# Shaping a minibinder against an archaeal N-acetyltransferase

The surface this binder covers is a patch of loops and helices on an archaeal N-acetyltransferase. Two prolines, a tyrosine, a cysteine, an alanine and a methionine give it a largely nonpolar middle, with acidic side chains at the edges.

Target sequence: MPYRFVRARPHRDRLADLRERLDSGEIAGMDPFGEAMTTALDRARFDPETGEAIWVEEDYCSPPLAMERVEVLEDYFEDIAIVEEDVDEIVGWARIEDLPGLWDRVLEDA

Starting binder, 63 residues: PPLTPRERREARVLLRHLRRNIEAFWALYQAAVARGDRSPRAQAYRRHHFSNLEAFFEVEALL

Predicted structure:
């Protein structure tokens, strides 16, 4: 299954709005990407050294993440980069498991 | 070399998702056309429709 390793710089002042859209189920209902995107962003990490959100997302789109970028991500993130187009899900998450959670730590401390 | 049974299963799953993407992008594009939306976002739907269609045929050719 194709998993993308993704880095992107959040518009920090917009993250609360994105969280609300995720919590309401609005994004999860956006077929075909919404459930995968919600799952990935719920687990997203934040790298305080670079100011980037980092996550692993199951994605079958060509080019990677094309649909969710135009529909959602570009409103909340800059410099979206697909670092690896085909990463092992477990390996990808293990690389960032020690980073703070995007939603819990970074938002509270920023 | 020929695909393993696992690789063939994964390819079939990928084809199913690519078909859904092809349909989704075309529906978004047609809706944009219907409302007269000629924005870069609307034009991207068409490009991505064809990108996913090309990917579909490439994967299908492996089976």
């Amino acid at each position: 299954m194709p998993y993308r390793f993704v880095r992107a710089r959040p518009h920090r002042d917009r993250l609360a709005d994105l969280r609300e859209r995720l919590d309401s189920g609005e994004i999860a209902g956006m077929d075909p990407f919404g459930e995968a995107m919600t799952t990935a962003l719920d687990r997203a990490r934040f790298d305080p050294e670079t100011g980037e959100a980092i996550w692993v997302e199951e994605d079958y789109c060509s080019p990677p993440l094309a649909m969710e970028r135009v529909e959602v991500l570009e409103d909340y993130f800059e410099d979206i980069a697909i670092v690896e187009e085909d990463v092992d899900e477990i390996v990808g998450w293990a690389r960032i498991e020690d980073l703070p959670g995007l939603w819990d730590r970074v938002l509270e401390d920023a | 070399p020929p695909l393993t049974p696992r690789e063939r299963r994964e390819a079939r799953v990928l084809l199913r998702h690519l078909r859904r993407n092809i349909e989704a992008f075309w529906a978004l594009y047609q809706a944009a056309v219907a409302r007269g939306d000629r924005s870069p976002r609307a034009q991207a739907y068409r490009r991505h429709h064809f990108s996913n269609l090309e990917a579909f045929f490439e994967v299908e050719a492996l089976l």

Two binder helices meet this patch. On helix 1, L14 and H17 rest against target Y60, N21 hydrogen-bonds to that residue's backbone, and F25 covers target C61, A66 and M67. On helix 2, H48 lies against target P63 and A66, S51 and N52 hydrogen-bond to target S62, and R41 and Y45 reach the stretch around target V70 and E71.

All structures and outcomes here are computed predictions, not measurements, and real binding may differ. Each step alters the working design, the best so far, and its changes are carried forward only where stated.

## Step 1

Q: What does V13→E, on binder helix 1, do?

A: It is predicted to weaken binding. V13 touches target M1, whereas the glutamate variant cannot be placed reliably on the target. A charged group may be unwelcome beside that nonpolar side chain.

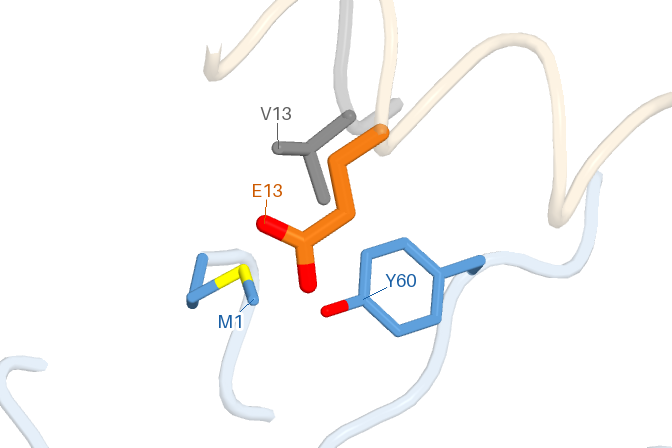
V13→E near target M1 and Y60, with the old side chain gray, the new one orange and target residues blue. Here and below, any dashes link polar atoms that lie close in one sampled model; the discussion ignores those that don't recur across predictions.

## Step 2

Q: How does the binder fare with V13→F, A24→M and R41→H?

A: It is predicted to bind far more weakly. The original residues contact target M1, M67 and V70 respectively, and no dependable arrangement emerges for their replacements. Crowding on helix 1, or losing R41's hydrogen bond to the target V70 backbone, could be responsible.

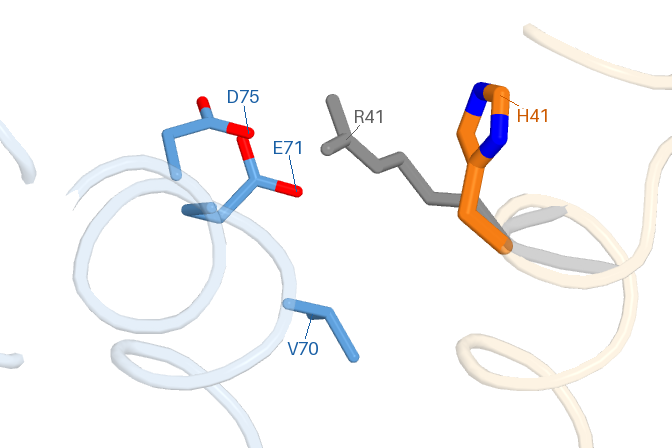
R41→H near target V70, E71 and D75, with the variant laid onto the earlier design's pose.

## Step 3

Q: What follows from H48→Y on binder helix 2?

A: The binder is predicted to bind much more tightly, and this becomes the working design. Tyrosine lies against target P63 and A66, as histidine does. Its larger, less polar ring probably covers these nonpolar residues better. The gain comes even though binder S51 loses its hydrogen bonds to target S62.

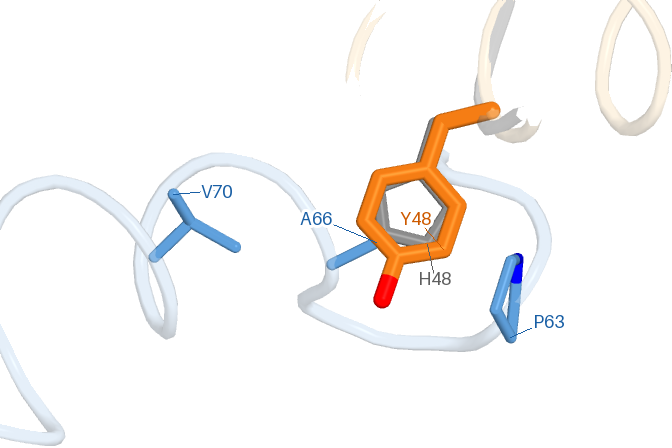
H48→Y beside target P63, A66 and V70.

## Step 4

Q: What happens when the binder takes L14→E, N21→Y and S51→A?

A: The trio is predicted to strengthen binding greatly, and all three enter the working design. N21 touches target C61 and hydrogen-bonds to the target Y60 backbone; Y21 gives up that bond but spans target P32, C61 and M67. E14 still rests on target Y60, and position 51 stays marginal. Binder R20 gains a salt bridge with target D31, while binder V13 leaves target M1. The ring's wider nonpolar reach is a plausible cause, though it is not tested alone here.

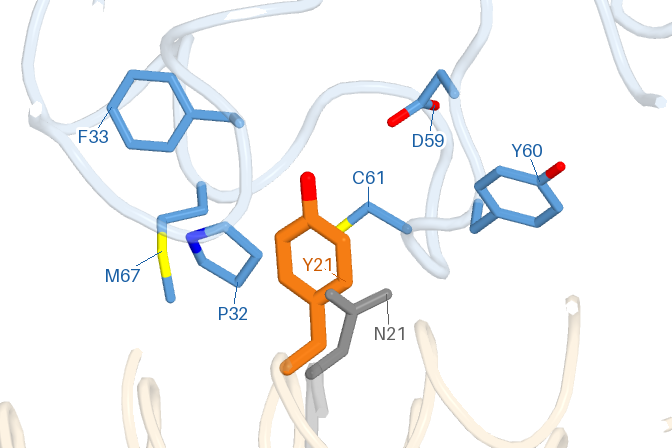
N21→Y among target P32, Y60, C61 and M67.

## Step 5

Q: How do R6→E, R12→E and E14→L affect the binder?

A: Predicted binding is about the same. Positions 6 and 12 have no lasting contact with the target under either charge. Leucine at 14 leans on target Y60 as glutamate does, and added contacts from binder V13 to target M1 and binder Y21 to target Y60 bring no evident benefit.

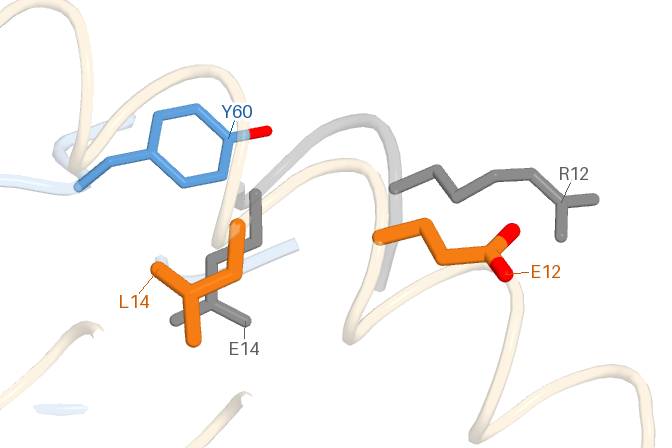
E14→L and R12→E, shown with target Y60.

## Step 6

Q: What is the effect of E14→V on binder helix 1?

A: The variant is predicted to bind about as tightly as the working design. Valine keeps the contact with target Y60, suggesting that this contact does not depend on glutamate's charge or length.

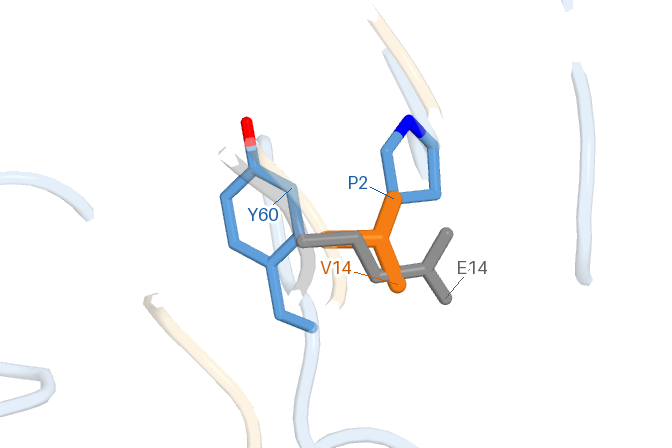
E14→V near target P2 and Y60.

## Step 7

Q: Where do Y21→G, F25→Y and Y45→F leave the binder?

A: It is predicted to bind much more weakly, and its position on the target becomes uncertain. Glycine removes the ring spanning target P32, C61 and M67, tyrosine at 25 brings a hydroxyl to a nonpolar site, and phenylalanine at 45 cannot hydrogen-bond to target E71. Any of these could contribute.

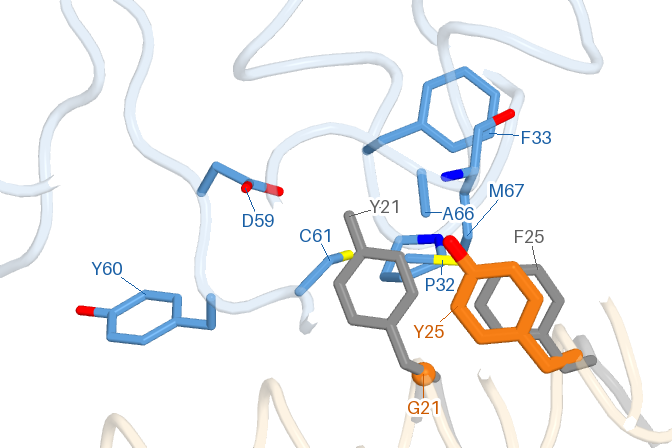
F25→Y and Y21→G near target P32, C61, A66 and M67.

## Step 8

Q: What does V13→I do for the binder?

A: It leaves predicted binding essentially unchanged. Valine only grazes target Y60, while the slightly larger isoleucine settles against it. Extra packing at this edge of the interface seems to count for little.

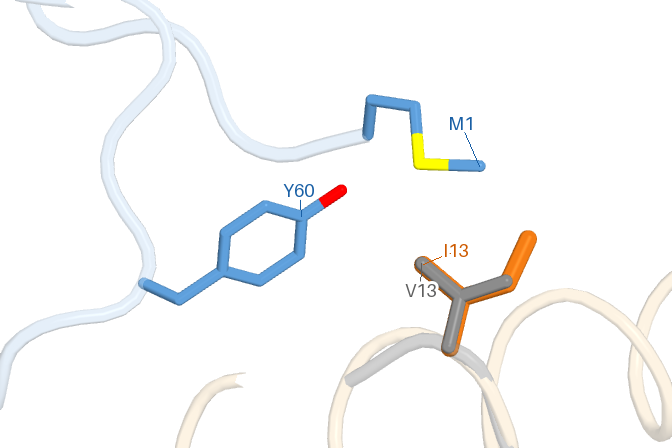
V13→I beside target M1 and Y60.

## Step 9

Q: How does the binder respond to E14→R, Y21→E and A24→S?

A: These changes are predicted to weaken binding sharply, and no trustworthy complex results. In the working design, Y21 and A24 both cover target P32 and M67. A charge and a hydroxyl probably suit that surface poorly, since burying them costs favorable interactions with water. The part played by arginine, where E14 meets target Y60, is unresolved.

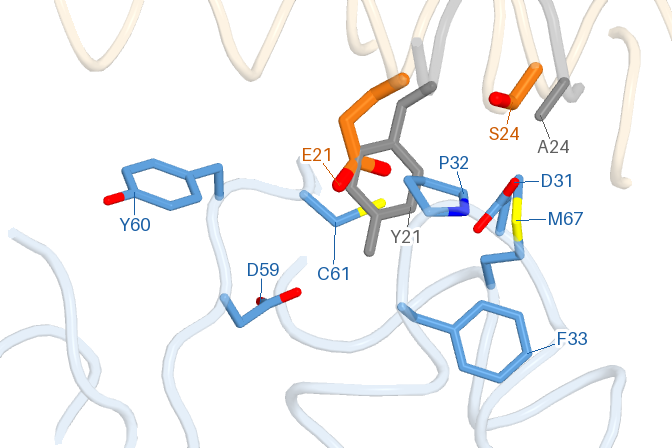
Y21→E and A24→S near target D31, P32, C61 and M67.

## Step 10

Q: What comes of L18→R, R20→D and Y21→T on binder helix 1?

A: The variant is predicted to bind far more weakly. L18 hardly reaches target Y60, while R18 hydrogen-bonds to its backbone and to target S62. However, D20 loses the salt bridge with target D31, and T21 only skims target P32, C61 and M67. The new polar contacts apparently cannot repay those losses.

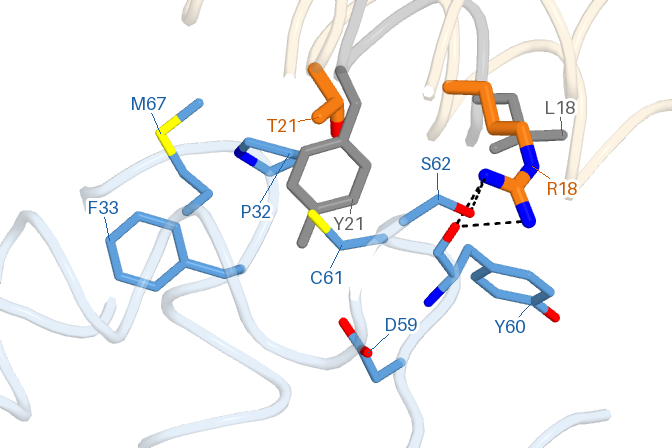
Y21→T and L18→R near target P32, Y60, S62 and M67.

## Step 11

Q: What if the binder carries Y21→L, F25→I and A51→F?

A: A large loss of binding is predicted. L21 keeps target P32 and C61 but misses M67, and I25 keeps target M67 but misses C61 and A66. F51 gains target P63, while binder A24 and L28 lose target M67. Nonpolar character alone may be insufficient at 21 and 25 without the reach of the rings.

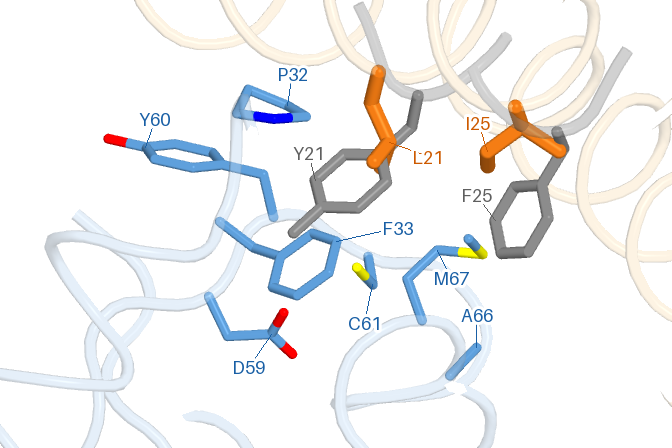
Y21→L and F25→I near target P32, C61, A66 and M67.

## Step 12

Q: How does A24→L on binder helix 1 compare with the working design?

A: The two are predicted to bind about equally. Alanine touches target P32 and M67, and leucine only the latter. Elsewhere, binder H17 reaches target P32 and binder R41 pairs with target E74, while binder Y45 trades its hydrogen bond to target E71 for contact with target V70. These shifts may cancel out.

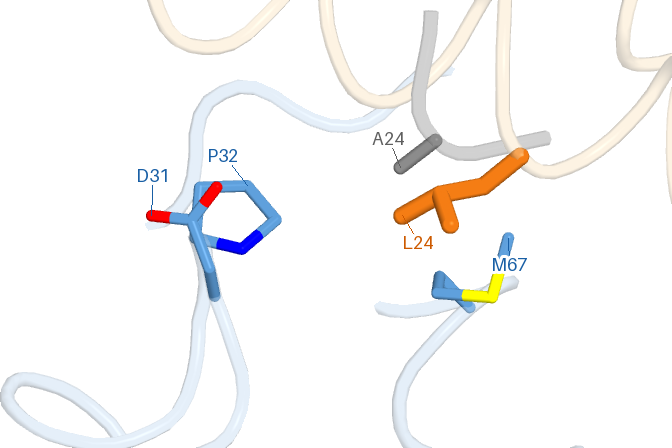
A24→L beside target D31, P32 and M67.

## Step 13

Q: What do L18→Y, A24→G and A51→Q do to the binder?

A: Together they are predicted to weaken binding greatly. Positions 18 and 51 remain at the fringe, but G24 loses alanine's contact with target P32 and scarcely meets target M67. Glycine also tends to destabilize helices, so it is a reasonable suspect, although the contacts alone do not explain so large a drop.

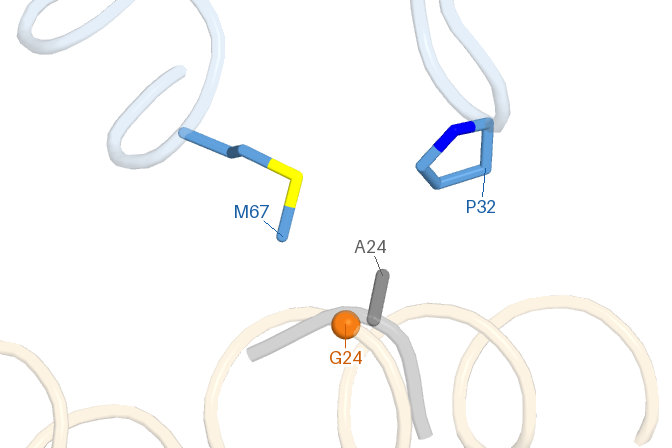
A24→G beside target P32 and M67.

## Step 14

Q: How does a binder with V13→I, Y21→W and Y48→W perform?

A: It is predicted to bind much more weakly. Both tryptophans keep the tyrosines' partners, with W21 adding target F33 and Y60, and W48 adding target V70. Yet binder A24 loses target M67, and binder F25 loses target A66. Since V13→I alone is neutral in step 8, the bulkier rings may be lifting their neighbors off the surface.

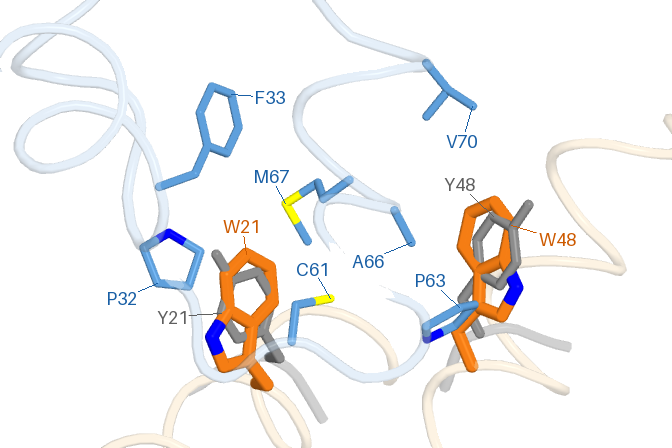
Y21→W and Y48→W among target P32, F33, P63, M67 and V70.

## Step 15

Q: What results from E14→L, Y21→N and Y48→F in the binder?

A: The set is predicted to weaken binding substantially. L14 and F48 keep their predecessors' partners, but N21 retains only target C61, dropping target P32 and M67. The salt bridge from binder R20 to target D31 also disappears. This points toward position 21, though the missing hydroxyl at 48 could matter too.

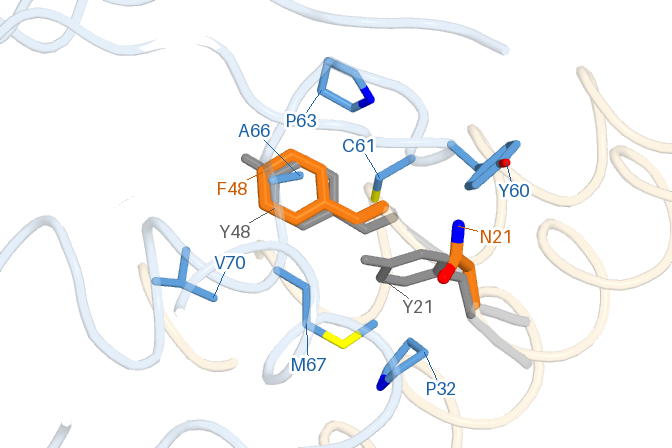
Y21→N and Y48→F near target P32, C61, P63, A66 and M67.

## Step 16

Q: What does E14→L do to the binder on its own?

A: Predicted binding holds level. Either side chain rests on target Y60. This suggests that position 14 explains neither the gain in step 4 nor the loss in step 15.

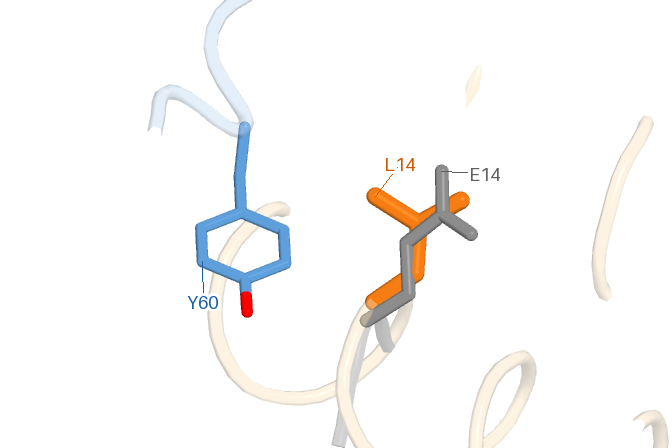
E14→L beside target Y60.

## Step 17

Q: How does F25→V on binder helix 1 turn out?

A: This single change is predicted to weaken binding severely. Phenylalanine bridges target C61, A66 and M67, whereas the valine variant finds no convincing placement. Valine is probably too short to cover that nonpolar center, consistent with isoleucine's reduced reach in step 11.

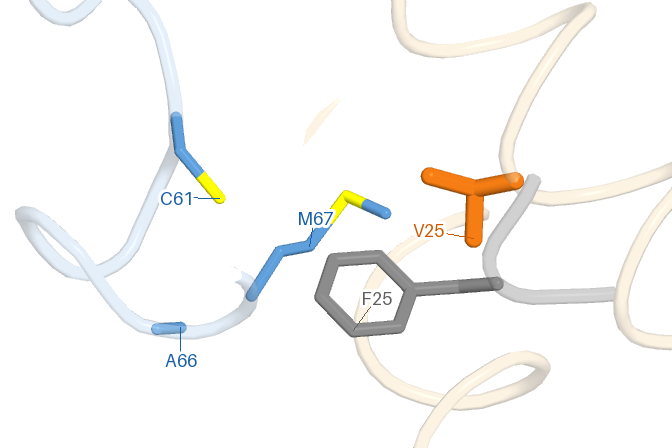
F25→V beside target C61, A66 and M67.

## Step 18

Q: What is expected of a binder with R20→K, Y21→M and F25→V?

A: It is predicted to bind far more weakly. The original residues reach from target D31 and P32 across to target M67, and the new contacts cannot be assigned reliably. F25→V alone produces a large loss, so little can be concluded about lysine or methionine.

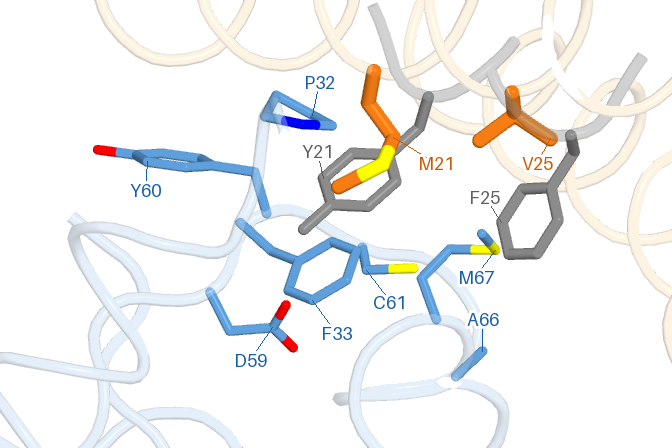
Y21→M and F25→V near target P32, C61, A66 and M67.

## Step 19

Q: What happens with Y21→V on binder helix 1?

A: The binder is predicted to bind much more weakly. Tyrosine stretches across target P32, C61 and M67, and with valine the complex is no longer well defined. This change isolates position 21, and suggests that a short, branched side chain cannot stand in for the ring.

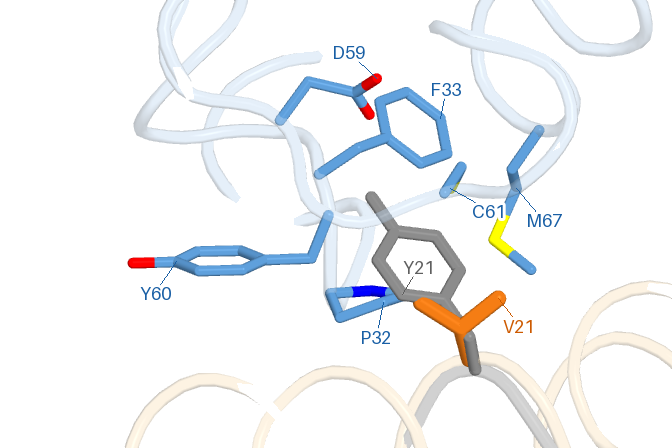
Y21→V among target P32, Y60, C61 and M67.

## What the target asks of a binder

The best design overall is the one from step 4, carrying L14→E, N21→Y, H48→Y and S51→A. It is predicted to bind far more tightly than the start, and its interface is modelled with confidence.

Final sequence: PPLTPRERREARVELRHLRRYIEAFWALYQAAVARGDRSPRAQAYRRYHFANLEAFFEVEALL

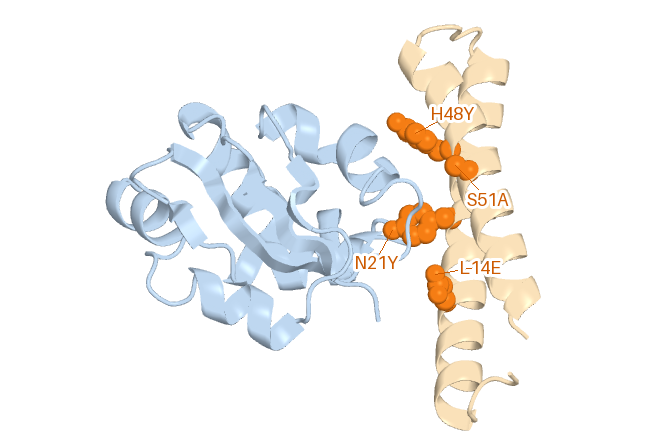
The final complex, with the target pale blue, the binder pale orange and side chains that differ from the start as orange spheres.

The predictions favor three aromatic binder residues over the nonpolar center: Y21 on target P32, C61 and M67, F25 on target C61, A66 and M67, and Y48 on target P63 and A66. Each is supported by a single change. Binder A24 and L28 add packing on target M67, and leucine is tolerated at 24.

Polar contacts border this center: binder R20 pairs with target D31, binder R41 and Y45 engage target E71, and binder N52 hydrogen-bonds to target S62. None is tested alone. Binder H17 and position 14 rest on target Y60, with glutamate, leucine and valine serving about equally at 14.

The predictions disfavor valine at binder positions 21 or 25, and glutamate at 13. With less certainty, because the changes come in groups, they also disfavor other nonaromatic residues at 21, paired tryptophans at 21 and 48, and glycine or serine at 24. They favor rings that fit the patch and leave their neighbors in place over simply adding contacts.